A tyrosine on a loop is the landmark of this site, which also takes in helices bearing both charged and hydrophobic side chains. The target is a bacterial DksA/TraR C4-type zinc finger domain-containing protein, and the binder is a 93-residue minibinder. Every complex here is a computed model, and every binding outcome a prediction rather than a measurement.

Target: MRRRELEEFKKALLEERKRIITTIKRKQRDLMERDSDHQGTLSSLLINPAEVSDNSHSREMTAELINRINRVVRQIDDALERINDGSFGICILCKSPIPLERLRAIPYTPYCVKCQMKFERSKVIVN

Starting binder: QLEAILNSLGKDFFEDSIDKFQEFASIVRNFYNAMKKAKSEKDKKKAEKAFKKAMKKLRKKIKKEDGPSAAKRFKYLQNYIIKLIRELVKEEQ

Here is the predicted structure of the unmutated complex.
Amino acid sequence: MRRRELEEFKKALLEERKRIITTIKRKQRDLMERDSDHQGTLSSLLINPAEVSDNSHSREMTAELINRINRVVRQIDDALERINDGSFGICILCKSPIPLERLRAIPYTPYCVKCQMKFERSKVIVN
Amino acid sequence: QLEAILNSLGKDFFEDSIDKFQEFASIVRNFYNAMKKAKSEKDKKKAEKAFKKAMKKLRKKIKKEDGPSAAKRFKYLQNYIIKLIRELVKEEQ
Repeated sequence: MRRRELEEFKKALLEERKRIITTIKRKQRDLMERDSDHQGTLSSLLINPAEVSDNSHSREMTAELINRINRVVRQIDDALERINDGSFGICILCKSPIPLERLRAIPYTPYCVKCQMKFERSKVIVN
Repeated sequence: QLEAILNSLGKDFFEDSIDKFQEFASIVRNFYNAMKKAKSEKDKKKAEKAFKKAMKKLRKKIKKEDGPSAAKRFKYLQNYIIKLIRELVKEEQ
């Protein structure tokens, strides 16, 4: 892979990393504001004065989203390391080159599309 | 198969938005069905045009909510999907 292409991918990875971190901070801030806001609806004041708190289902869904986002941050950091050690753009399973078209869409992917599809067919965890 | 393509590309791209993934998947399924029914290259080009038009609307939403870098990556994803769907339909015929 050309040095210029590697620099472009490194820039894209760092930009995506920054975007993802900003997204996490925004979601965490929105959650805190909602907790401190006393809900701000008349139905909360009149009907449910003991509306205790957090819907534990809602917090579990938010935690799952944050966990998925953190997994992507980890994938980004792993991809940056592959740039540093010269292995970026090679599928870590089959060792085939990952097409530039795929890398431009998903620069942190460790897999070619064929290997990723095998995981999607056999993985329970993805669902 | 189509569902494996959607899962392998869409979930990775839309990790923080199930609603955008569902919209993306719907558009890709419609494109796949139109490509399967297409009898001529003219029909295939028509299906691609409709797919690009639908994806442009989603790309604007991505640009507004996730920024111009994400919209640029989505454009690459869109073009890659066209290639993969053409290959999938060809193999099935």

Each mutant is compared with the parent sequence, the best design up to that point. Substitutions always refer to the binder.

For the N79R mutant, binding probably persists unchanged. Neither asparagine nor arginine at this helix 4 position makes a lasting contact with the target, so the added charge appears to have no partner.

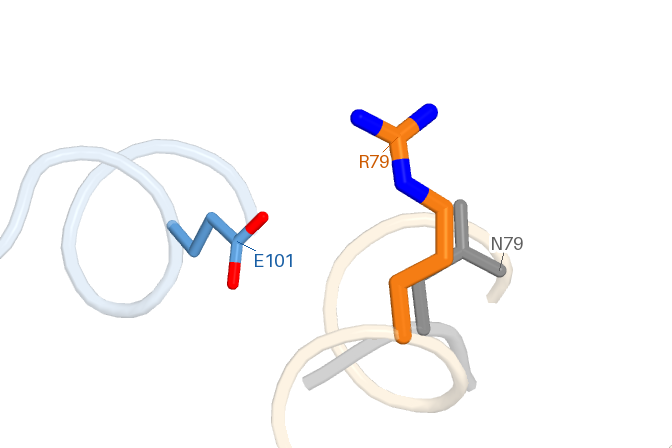
N79R near target Glu101, with the old side chain gray, the new one orange and target residues blue. Dashes in these pictures mark polar contacts in a single prediction; only those that persist from model to model count as bonds in the text.

In mutant D16S, predicted binding is preserved. The binder's loop residue Asp16 forms a salt bridge with target Arg19, whereas serine only grazes target Leu65 and Ile69. This bridge seems dispensable, perhaps because binder Asp66 also pairs with Arg19.

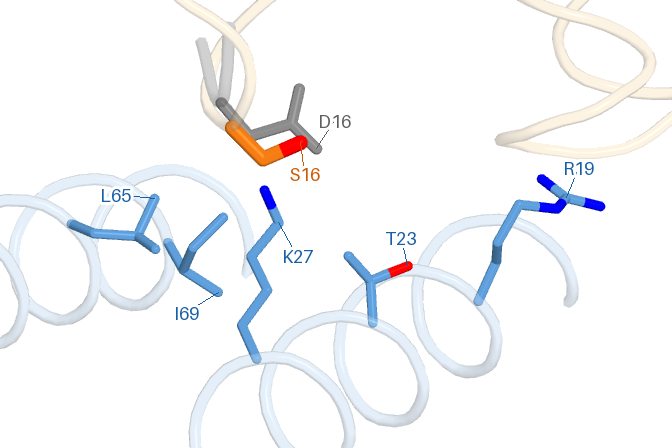
D16S with target Arg19, Leu65 and Ile69.

All told, R73H is predicted to bind more weakly. Arg73, on binder helix 4, forms a salt bridge with target Glu16, hydrogen-bonds to the Ala105 backbone and rests against Ala105 and Pro107. The mutant cannot be placed reliably, but a shorter, mostly neutral histidine would plausibly struggle to do all these jobs.

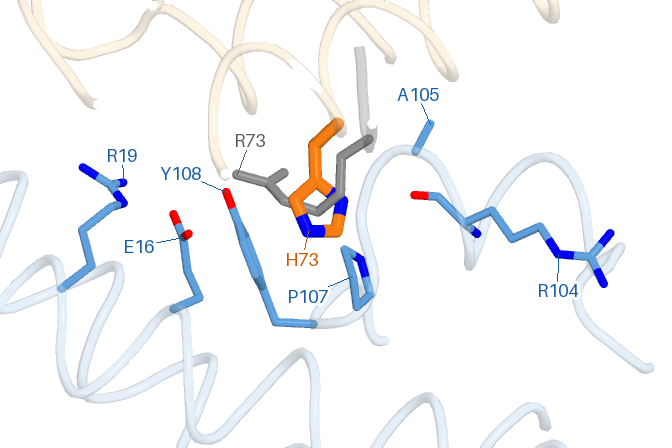
R73H with target Glu16, Ala105 and Pro107.

The predicted verdict on Q1K is an equivalent binder. Glutamine and lysine at the binder's N-terminus both merely brush target Met117 and Arg121.

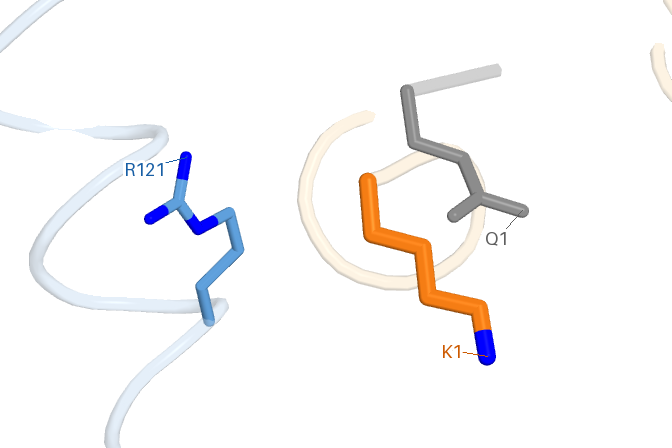
Q1K beside target Arg121.

Applied to the parent sequence, D12E strongly favors predicted binding. Asp12, on binder helix 1, lies against target Ile106 and makes a backbone hydrogen bond with Tyr108. Glutamate keeps both and adds a salt bridge to Arg102, a hydrogen bond to Thr109 and packing against Gln116. The charge is the same, so the extra methylene probably brings the carboxylate within reach of these partners. D12E enters the parent sequence.

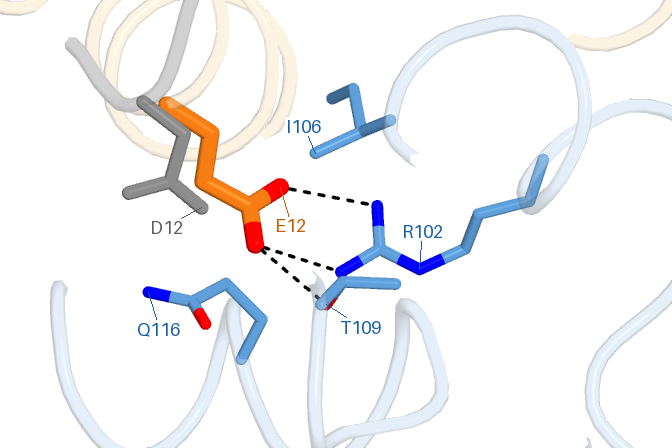
D12E with target Arg102, Ile106, Thr109 and Gln116.

The double mutant N7H/L9V is judged better in predicted binding. Both positions lie on helix 1. Histidine, like asparagine, only skims target Glu120, and valine adds a faint touch on Val113 to leucine's marginal contacts with Arg102 and Ile106. Elsewhere, binder Asp16 settles against target Ile20. These small shifts do not clearly explain the gain, and neither substitution can be credited alone. Both are carried forward.

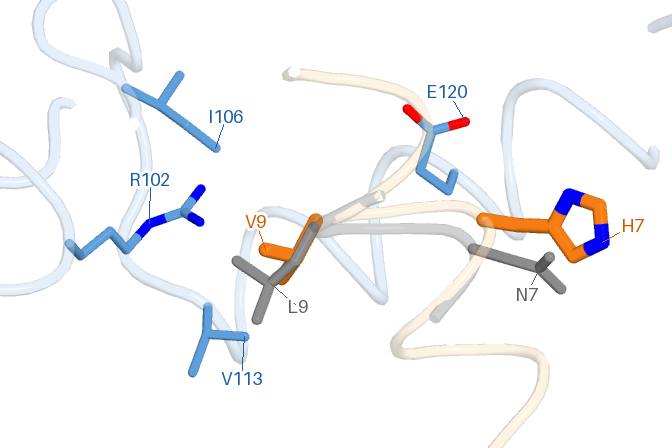
N7H and L9V with target Arg102, Ile106, Val113 and Glu120.

With S8A, binding probably stays as it is. Ser8 of binder helix 1 sits against target Gln116, Met117 and Glu120. Alanine retains Gln116 and Met117 and gains a backbone hydrogen bond with Arg102, suggesting that the hydroxyl is not needed. The parent sequence keeps serine.

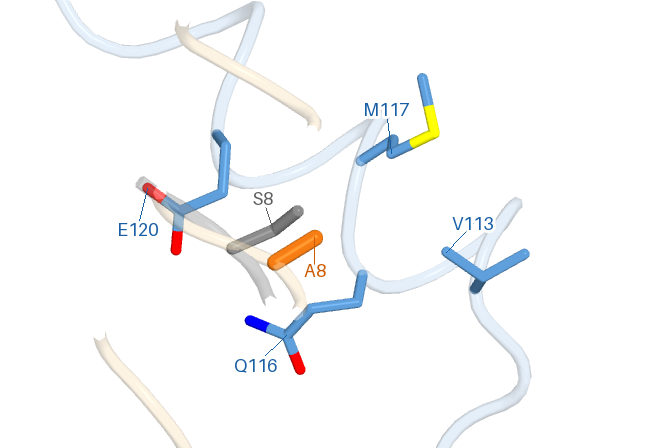
S8A with target Gln116, Met117 and Glu120.

In mutant F13L, predicted binding is greatly diminished. Phe13, also on binder helix 1, packs against target Ala105 and Ile106, while leucine makes only glancing contact with Ala105 and Tyr108. Binder Glu12 also loses its Arg102 bridge and Ile106 contact, and Ser8 leaves target Met117. The ring likely both covers a hydrophobic patch and holds its helix in position.

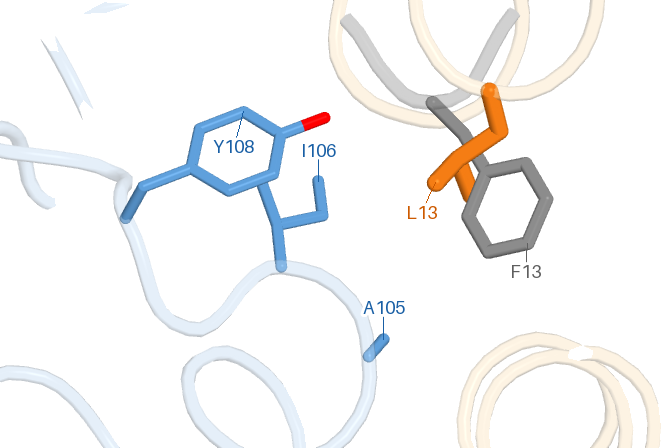
F13L with target Ala105, Ile106 and Tyr108.

Overall, Y80H is expected to bind no differently. Tyr80 of binder helix 4 leans on target Glu101 and Arg102. Histidine keeps only Arg102, but binder Asn79 takes up contact with Glu101, which may compensate for the smaller ring. Tyrosine stays.

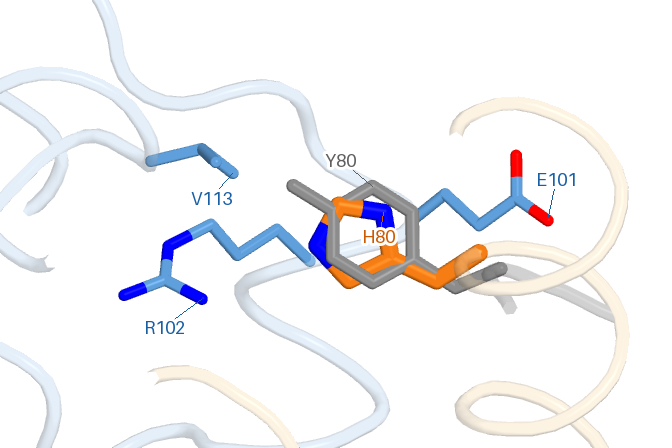
Y80H with target Glu101 and Arg102.

For L77R/Y80W, the predicted verdict is a severely impaired binder. In the parent sequence, Leu77 of helix 4 rests on target Ala105, and Tyr80 on Glu101 and Arg102. The mutant has no trustworthy modeled arrangement. A charge facing a nonpolar surface or an oversized ring could be responsible, but this pair cannot tell us which.

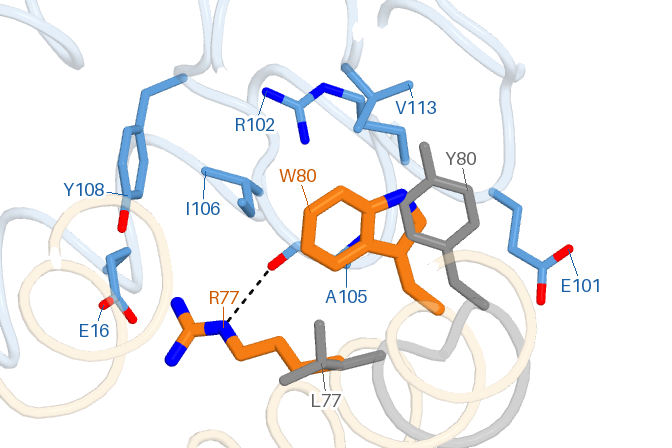
L77R and Y80W with target Glu101, Arg102 and Ala105.

Introducing D16R disfavors predicted binding. Arginine keeps the aspartate's packing on target Ile20 and Ile69, but trades the salt bridge with Arg19 for one with target Glu16. Binder Asp66 stops packing against Arg19, and binder Ser69 loses a hydrogen bond to target Glu15. Since serine was tolerated at position 16, the likelier problem is a long cation beside Arg19, rather than the missing bridge.

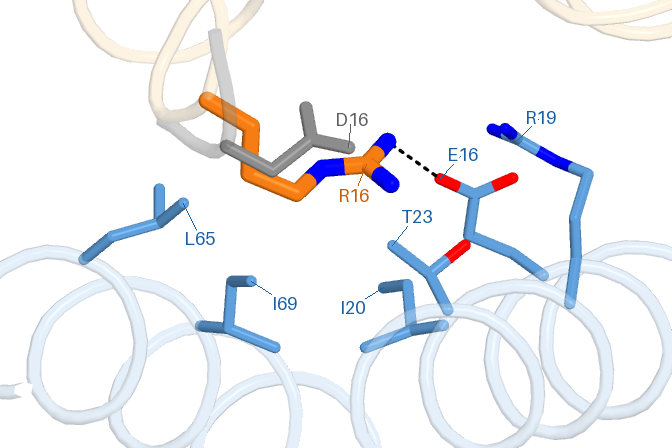
D16R with target Glu16, Arg19, Ile20 and Ile69.

Against the parent sequence, E12N/E15F is judged worse in predicted binding. Binder Asn12 retains target Ile106 and Tyr108 and hydrogen-bonds to Gln116, but loses Arg102 and Thr109. The binder's loop residue Glu15 normally bridges to target Arg71, lies against Arg68 and Val72, and makes a backbone hydrogen bond with Arg68. Phenylalanine merely grazes Leu65. Binder Phe14 picks up target Ile20, Ile69 and Tyr108, while Asp16 loses its Arg19 bridge. The loop seems to rearrange, and the cost cannot be assigned to either substitution.

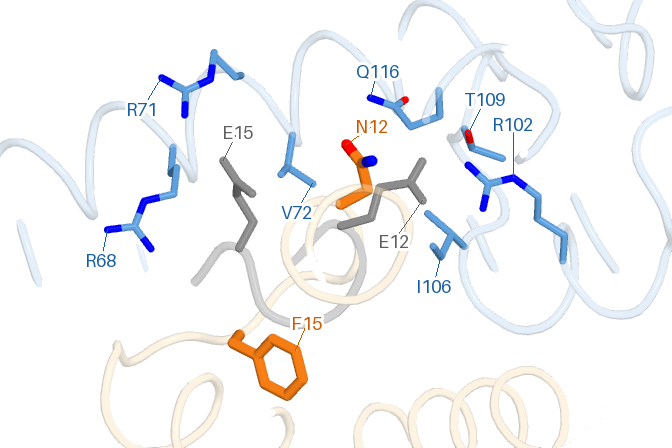
E12N and E15F with target Arg68, Arg71, Val72, Arg102 and Thr109.

For the E15L mutant, binding probably deteriorates. Leucine keeps only the contact with target Val72, giving up Arg68 and Arg71, and binder Asp16 slips off target Ile20. It apparently surrenders the polar interactions without adding enough packing in return.

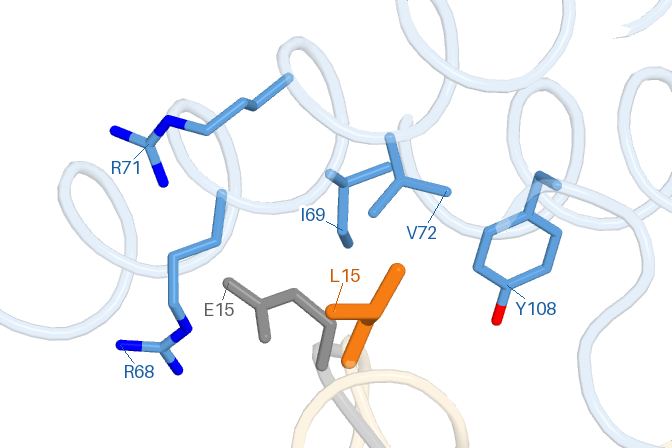
E15L with target Arg68, Arg71 and Val72.

In mutant D66N/Y80W, predicted binding is sharply diminished. On binder helix 3, Asn66 still lies against target Arg19 but cannot form aspartate's salt bridge. Binder Trp80 keeps target Glu101 and Arg102 and adds Val113, so its own contacts show no obvious defect. Tryptophan has now appeared in two poorly faring mutants, but never alone, and the lost charge is also a plausible cause.

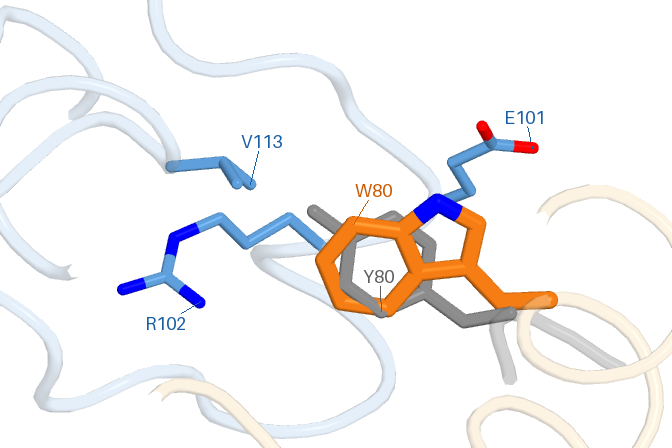
The Y80W substitution of this pair with target Glu101, Arg102 and Val113.

Altogether, E12F is predicted to bind far more weakly. Phenylalanine packs against target Ile106, Tyr108 and Gln116 and keeps the backbone hydrogen bond, but has no group to engage Arg102 or Thr109 as glutamate does. Together with the aspartate comparison, this suggests that position 12 needs both a carboxylate and enough reach.

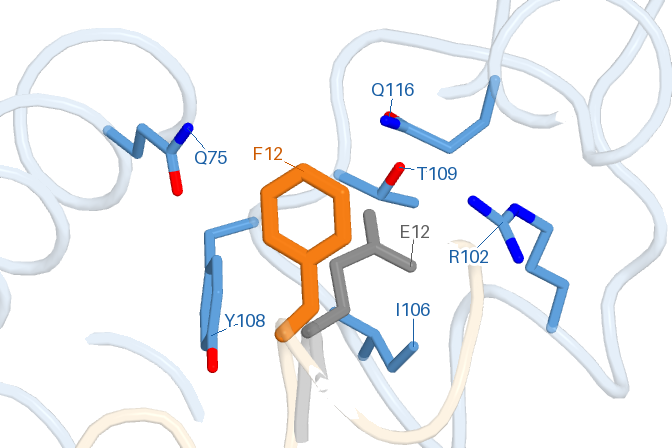
E12F with target Arg102, Ile106, Tyr108 and Thr109.

The predicted verdict on E15Y is an improved binder. Tyrosine gives up the bridge to target Arg71 but keeps the backbone hydrogen bond with Arg68. It nestles among target Glu16, Ile20, Arg68, Ile69, Val72 and Tyr108, and hydrogen-bonds to Glu16. The ring probably fills this largely hydrophobic surface better than leucine does. Its hydroxyl may supply an anchor that phenylalanine lacks, although that residue was tried only alongside E12N. E15Y joins the parent sequence.

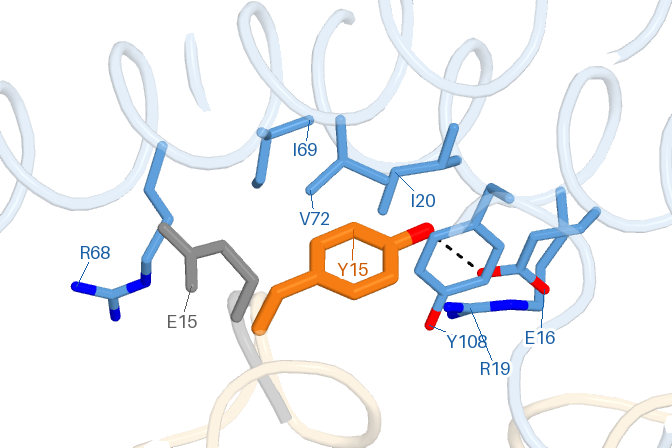
E15Y with target Glu16, Ile20, Arg68, Ile69, Val72 and Tyr108.

Applied to this parent sequence, L77K strongly disfavors predicted binding. Lysine keeps leucine's contact with target Ala105 and even hydrogen-bonds to its backbone. However, binder Glu12 shifts from target Arg102 and Ile106 toward Val72 and Gln75, and Ser8 loses target Met117. A charge here seems to displace helix 1, which would also fit the result for the Arg77 double mutant.

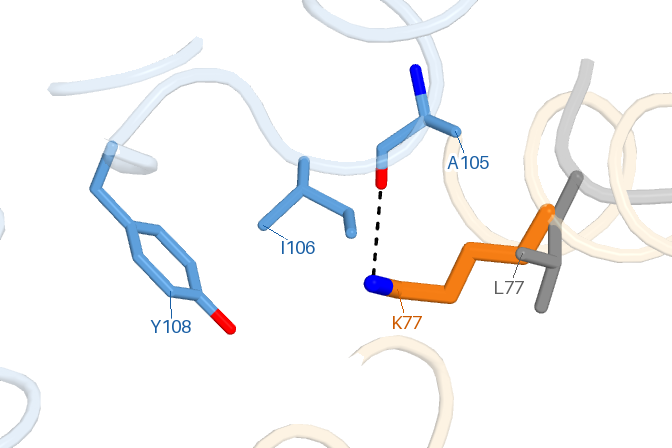
L77K with target Ala105, Ile106 and Tyr108.

The best design overall carries N7H, L9V, D12E and E15Y. Its interface is modeled with confidence, and its predicted binding is far better than that of the starting binder.

Final binder: QLEAILHSVGKEFFYDSIDKFQEFASIVRNFYNAMKKAKSEKDKKKAEKAFKKAMKKLRKKIKKEDGPSAAKRFKYLQNYIIKLIRELVKEEQ

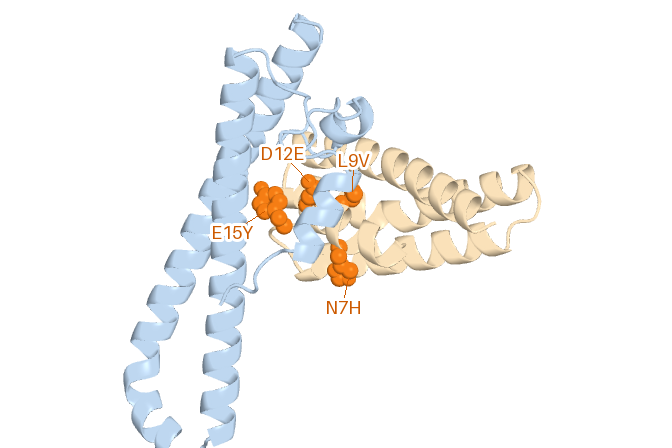
The final complex, with the target pale blue, the binder pale orange and side chains that differ from the start as orange spheres.

For this target, the predictions favor glutamate at binder position 12, long enough to reach target Arg102 and Thr109, and tyrosine at 15, combining broad packing with a hydrogen bond to target Glu16. They favor an aromatic ring at 13 and a nonpolar leucine at 77 over the target's Ala105 region, with arginine at 73 linking target Glu16 to the Ala105 backbone. His7 and Val9 are supported only as a pair. Binder positions 1 and 79 appear permissive, 8 accepts alanine, 16 serine and 80 histidine.

The predictions argue against a positive charge at binder position 16 or 77, leucine at 13 or 15, histidine at 73, and aspartate or phenylalanine at 12. Tryptophan at 80 and removal of the Asp66 charge also call for caution, though neither was tried alone.